Nanobody design against a pyridoxamine 5'-phosphate oxidase domain protein

A phenylalanine sits in a loop of the target, its aromatic ring within reach of several binder side chains, with a pair of lysines just along the chain. The target is a pyridoxamine 5'-phosphate oxidase N-terminal domain-containing protein from Candidatus Omnitrophota, and the binder is a nanobody. Every structure and binding outcome here comes from computation, not from experiment.

Target sequence: MIFEAGMGYLATCDADQPRVRAMMPVMGDDGRLLAATFPATKKIGQIAKNPKVEVCFVDRKLSHCRIEGKASVSQEQALKEELWNKQMMLRQFFSGPEDPAFILIVIVPSRISLMNIGDKGYTEVPLA

Starting nanobody: QVQLVESGGGLVQAGGSLRLSCAASGFTFDYRVVHWYRQAPGKEREWVAAINVDSGYTHYADSVKGRFTISRDNAKNTVYLQMNSLKPEDTAVYYCNVNAGGDDIFFPSYWGQGTQVTVSS

Residues are numbered sequentially along each chain, without an antibody numbering scheme. That phenylalanine is the target's Phe38, and the lysines are Lys42 and Lys43. Each trial mutates the current lead and is compared with it, beginning from the starting nanobody.

Trial 1. What happens when the binder's CDR2 takes two mutations, Ile51 to Val and Asp54 to Arg? Result: the modelled interaction gets much weaker, with no reliable placement of the binder. Ile51 only grazes the target's Ala40, whereas Asp54 forms a salt bridge with its Lys42. Putting a positive charge beside that lysine is the likelier problem, though the mutations are not tested separately.

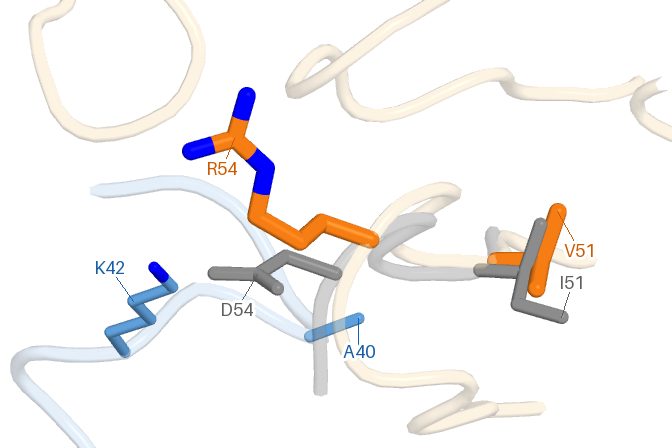
Ile51 to Val and Asp54 to Arg near Ala40 and Lys42, with old side chains gray, new ones orange and target residues blue. Each close-up shows one of several predicted models, with close polar atoms joined by dashes; the text goes by what most predictions agree on, which may be fewer bonds.

Trial 2. How does the binder fare with Phe106 to Ser, in CDR3? Result: the modelled interaction is about as strong as before, and the current lead stays. The ring lies against the target's Met24 and Phe93, while serine merely brushes Met7. The binder's Asp103 gains a salt bridge with Lys43, which may offset the lost packing.

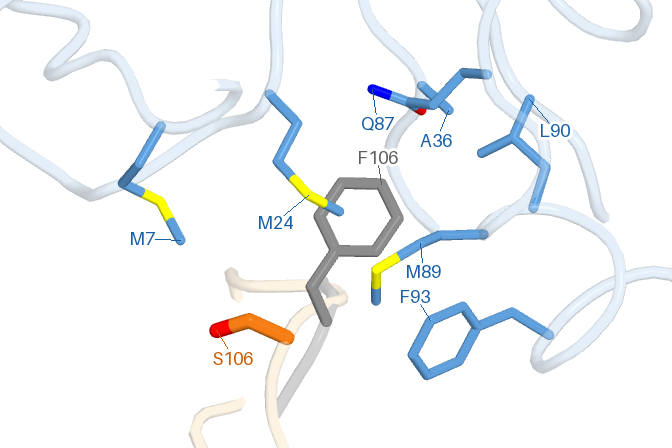
Phe106 to Ser, with the target's Met7, Met24 and Phe93.

Trial 3. What comes of Ala50 to Thr, in CDR2? Result: a large weakening of the modelled interaction, leaving the binding geometry uncertain. Ala50 lightly touches the target's Pro39 and Ala40. There may be too little room beside this loop for a branched side chain.

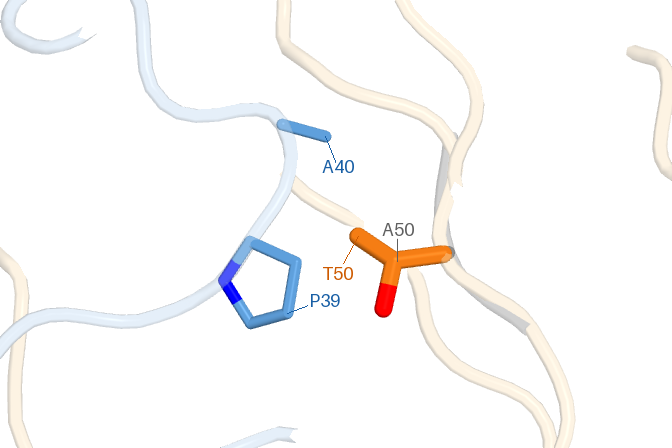
Ala50 to Thr, overlaid on the current lead's pose beside the target's Pro39 and Ala40.

Trial 4. And Asp103 to Thr, in CDR3? Result: the modelled interaction gets weaker. Aspartate rests against the target's Thr41 and hydrogen-bonds to the backbone of Lys42, while its own backbone bonds to Lys43. Threonine keeps only the Thr41 contact. The binder's Phe106 newly reaches Met23, apparently too little to repay the lost hydrogen bonds.

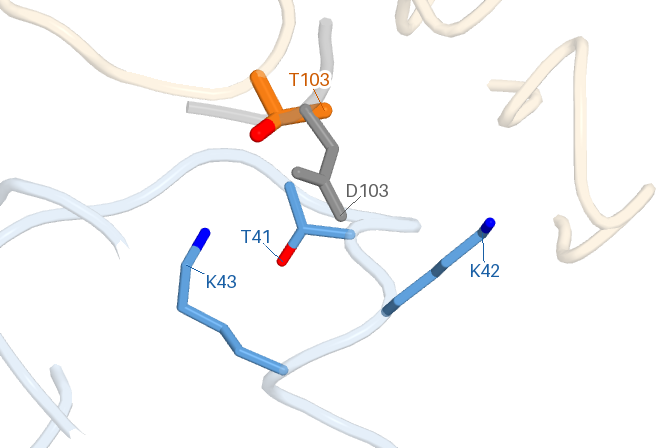
Asp103 to Thr, with the target's Thr41, Lys42 and Lys43.

Trial 5. What does Asp103 to Pro do at the same position? Result: the modelled interaction is far weaker, and no dependable complex emerges. Proline has no carboxylate to reach the backbone of the target's Lys42, and it restricts the loop's shape. Either could contribute.

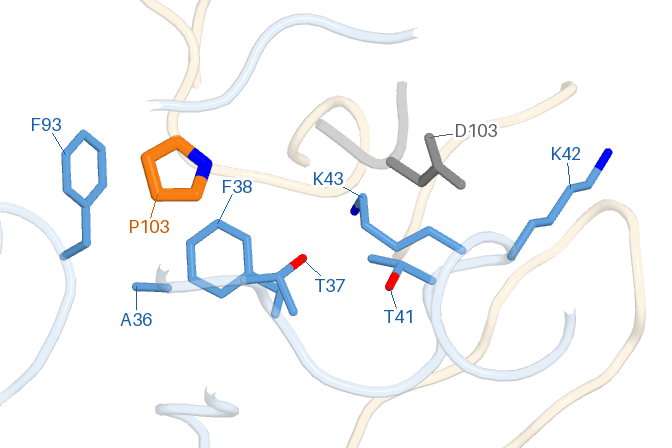
Asp103 to Pro, overlaid on the current lead's pose near the target's Thr41, Lys42 and Lys43.

Trial 6. Back in CDR2, what follows from Ile51 to Thr? Result: little change in the modelled interaction, so the mutation is not kept. Both side chains only skim the target's Ala40. This tolerance adds to the suspicion that Arg54 causes the loss in trial 1.

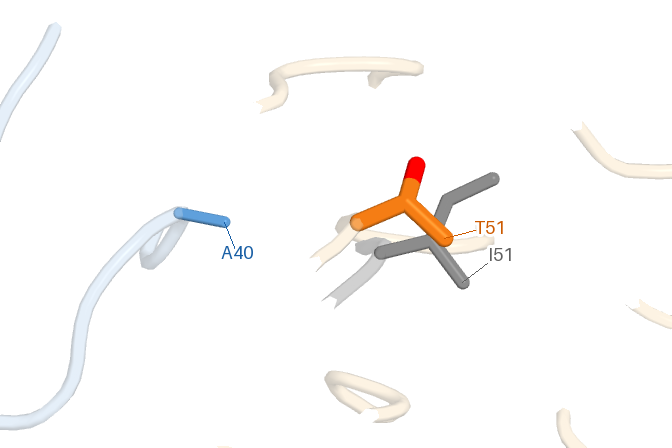
Ile51 to Thr, beside the target's Ala40.

Trial 7. What about its neighbor, with Asn52 to Asp? Result: the modelled interaction weakens sharply, and the binder cannot be placed with confidence. Asn52 sits against the target's Ala40 and hydrogen-bonds to its backbone. Aspartate has nearly the same shape but cannot donate a hydrogen bond from its side chain, so the amide is probably what matters.

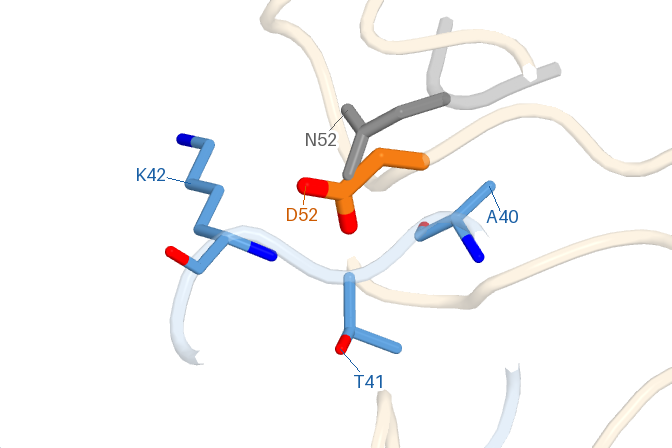
Asn52 to Asp, with the target's Ala40, Thr41 and Lys42.

Trial 8. How does CDR3 respond to Ile105 to Met? Result: the modelled interaction holds roughly level, and the current lead stands. Isoleucine contacts the target's Ala36, Thr37, Phe38 and Phe94. Methionine gives up Thr37, adds Met24 and Phe93, and forms a backbone-to-backbone hydrogen bond with Ala22. Its neighbors in the loop also gain contacts, with Lys43, Ala22 and Met23. The contacts do not explain why no advantage follows.

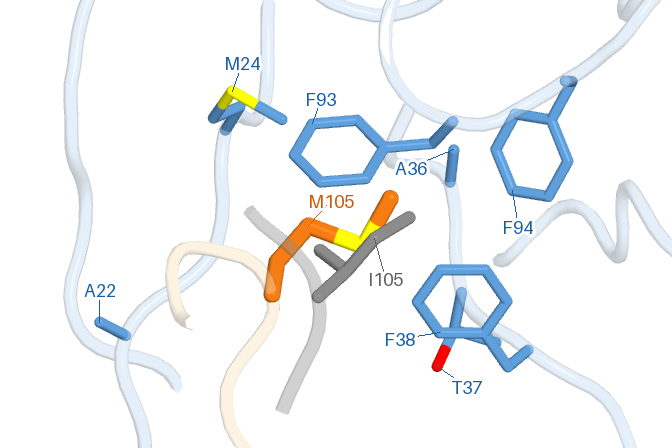
Ile105 to Met, among the target's Ala22, Met24, Phe38, Phe93 and Phe94.

Trial 9. What if Asn52 to Asp in CDR2 is paired with Asp103 to Asn in CDR3? Result: the modelled interaction is much weaker, with no trustworthy pose. The swap alters the side chains that bond to the backbone of the target's Ala40 and Lys42. Asp52 alone already produces a large loss, so we learn little about Asn103.

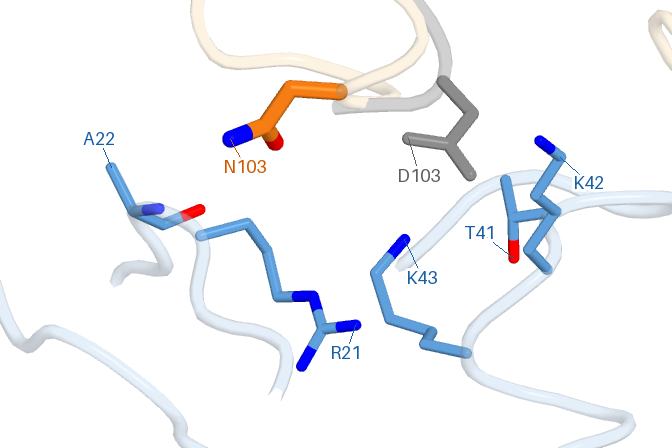
Asp103 to Asn, overlaid on the current lead's pose near the target's Arg21, Lys42 and Lys43.

Trial 10. Where does Asp103 to Arg take the design? Result: to a far weaker modelled interaction and an unsettled binding position. A long, positive side chain replaces the acid beside the target's Lys42 and Lys43. Repulsion is plausible, and every single mutation tried here removes the carboxylate and loses ground.

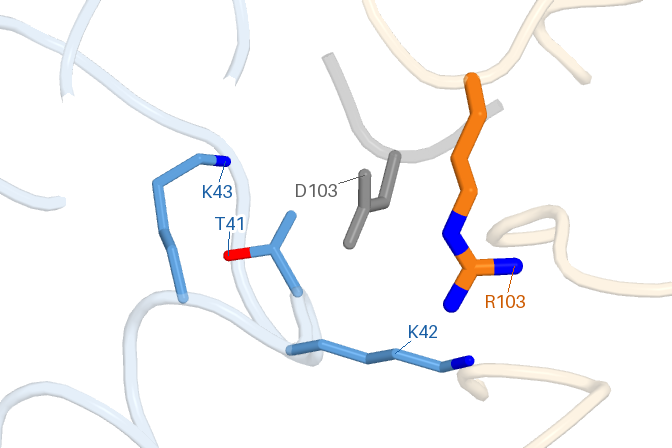
Asp103 to Arg, overlaid on the current lead's pose by the target's Thr41, Lys42 and Lys43.

Trial 11. What happens with Tyr57 to Gly in CDR2 and Phe106 to Tyr in CDR3? Result: the modelled interaction weakens greatly, and the complex is poorly defined. Glycine removes a ring that lies against the target's Ala40, while Tyr106 brings a hydroxyl toward the nonpolar Met24 and Phe93. Position 106 tolerates serine, but that does not clear the bulkier tyrosine, so either mutation could be responsible.

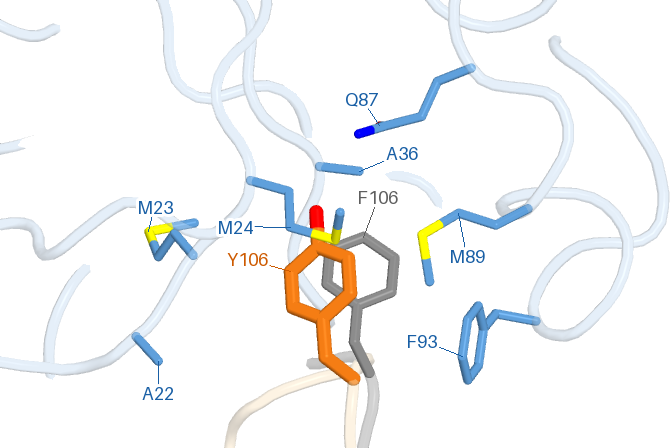
Phe106 to Tyr, near the target's Met23, Met24 and Phe93.

Trial 12. Turning to CDR1, what is the effect of His35 to Val? Result: a much weaker modelled interaction, without a credible docked arrangement. His35 rests against the target's Phe38. Valine is shorter and has no flat ring, so it probably cannot reproduce that fit.

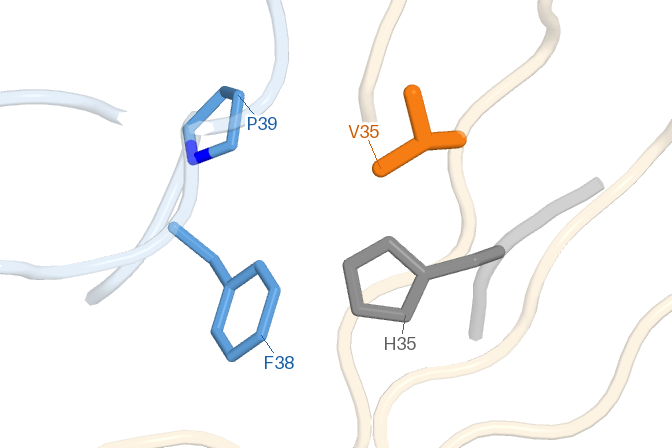
His35 to Val, with the target's Phe38 and Pro39.

Trial 13. How do Ala50 to Trp in CDR2 and Asp103 to Thr in CDR3 fare together? Result: the modelled interaction becomes far weaker, and the binder's placement is unreliable. Thr103 alone costs less and still gives a defined complex. The extra loss therefore points to tryptophan, which presumably crowds the target's Pro39 and Ala40.

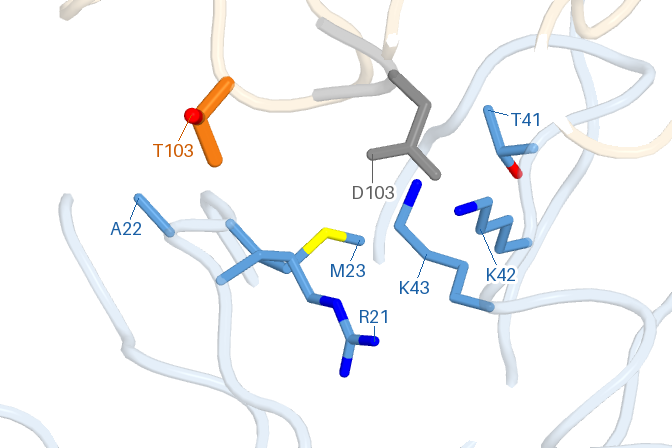
Asp103 to Thr, overlaid on the current lead's pose near the target's Thr41, Lys42 and Lys43.

Trial 14. What do Asp104 to Glu and Ile105 to Phe, adjacent in CDR3, bring about? Result: the modelled interaction gets stronger, and this variant becomes the current lead. Glu104 touches the target's Arg21, as aspartate does. Phe105 keeps isoleucine's partners, extends to Met23, Met24, Leu90 and Phe93, and makes a backbone-to-backbone hydrogen bond with Ala22. The binder's Asp103 adds a salt bridge and a hydrogen bond with Lys43. The ring may fill this hydrophobic pocket better, but methionine gains similar contacts to no benefit, and neither mutation is tested alone.

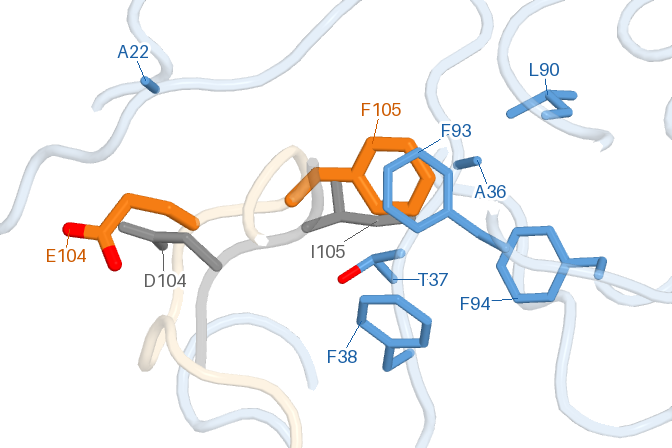
Asp104 to Glu and Ile105 to Phe, with the target's Ala22, Phe38, Leu90, Phe93 and Phe94.

Trial 15. What happens in the same loop with Gly102 to Asp? Result: the modelled interaction strengthens, and the mutation joins the current lead. Glycine hardly meets the target's Thr41. Aspartate forms a salt bridge with Arg21 and hydrogen-bonds to the backbone of Lys42 and Lys43, while its own backbone bonds to Lys43. It seems to take over from the binder's Asp103, which loses its links to Arg21 and the Lys42 backbone. Glu104 now hydrogen-bonds to Thr37 and the Phe38 backbone, and Asn99 loosens from Phe38. An acid probably suits this spot because it meets both positive charge and the backbone amides at the start of a helix.

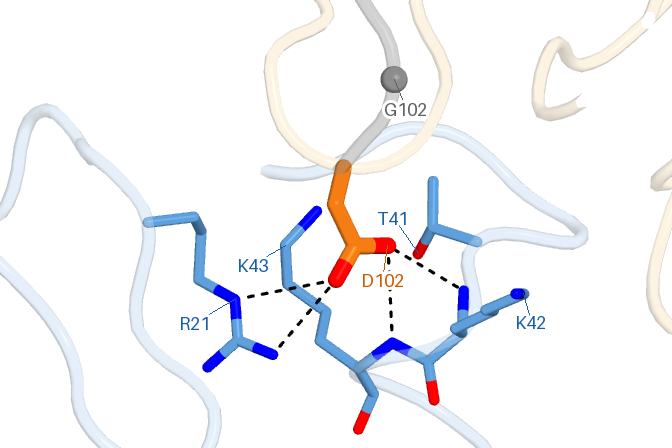
Gly102 to Asp, with the target's Arg21, Thr41, Lys42 and Lys43.

Trial 16. How does Asn99 to Arg, earlier in CDR3, affect the design? Result: a stronger modelled interaction, so the mutation is carried forward. Asn99 is by now only faintly in touch with the target's Phe38, and arginine restores close contact, although the binder's Asp102 no longer rests against Lys42. Arginine's length and flat, positive tip can suit an aromatic ring, which may explain the gain.

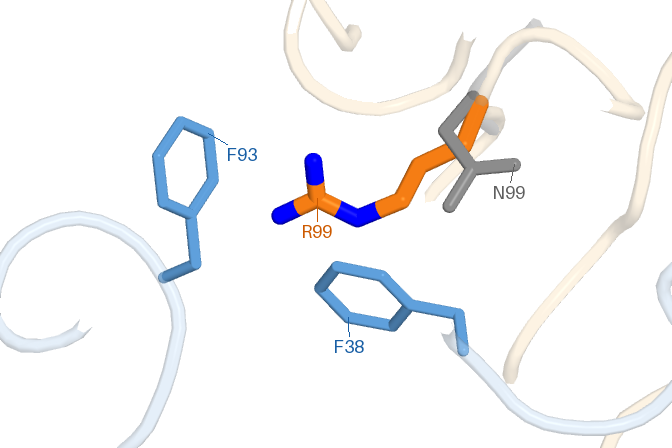
Asn99 to Arg, with the target's Phe38 and Phe93.

The best design overall is the one from trial 16, carrying Asn99 to Arg, Gly102 to Asp, Asp104 to Glu and Ile105 to Phe. Its modelled interaction is far stronger than the starting nanobody's, and its interface is predicted with confidence.

Final nanobody: QVQLVESGGGLVQAGGSLRLSCAASGFTFDYRVVHWYRQAPGKEREWVAAINVDSGYTHYADSVKGRFTISRDNAKNTVYLQMNSLKPEDTAVYYCNVRAGDDEFFFPSYWGQGTQVTVSS

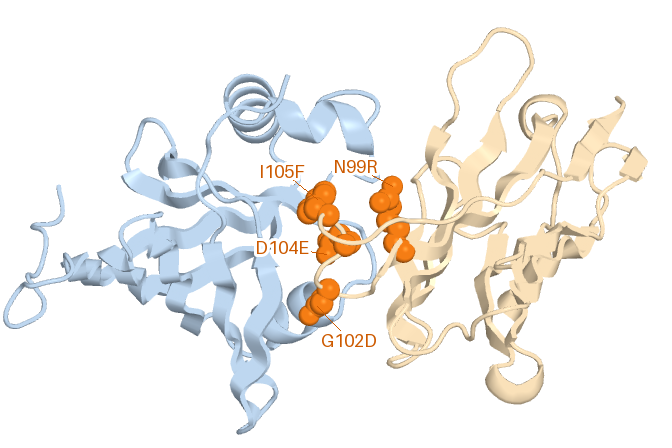
The whole final complex, with the target pale blue, the binder pale orange and the side chains that differ from the start as orange spheres.

What does this target want from a binder? The predictions favor surrounding its Phe38 with the binder's His35, Arg99, Glu104 and Phe105. The side chain at 105 is best kept hydrophobic, and in the final design its ring also meets the target's Met24, Phe93 and Phe94. Position 106 covers neighboring methionines but tolerates serine, and position 51 accepts threonine.

Around the target's Arg21, Lys42 and Lys43, the predictions favor acids. The binder's Asp54 pairs with Lys42, Asp102 with Arg21 and Lys43, and Glu104 with Lys43, while Asp103 ends up against Arg21 and bonded to the Ala22 backbone. Along the target's Pro39 and Ala40, they favor a small residue at binder position 50 and an amide at 52, with Val33, Trp47 and His59 supplying further contact.

The changes to avoid, by these predictions, are added bulk at 50, an acid at 52, valine in place of His35, and loss of the carboxylate at 103. Arginine is disfavored at 103 and probably at 54, both near the target's lysines, yet favored at 99, where it faces an aromatic ring.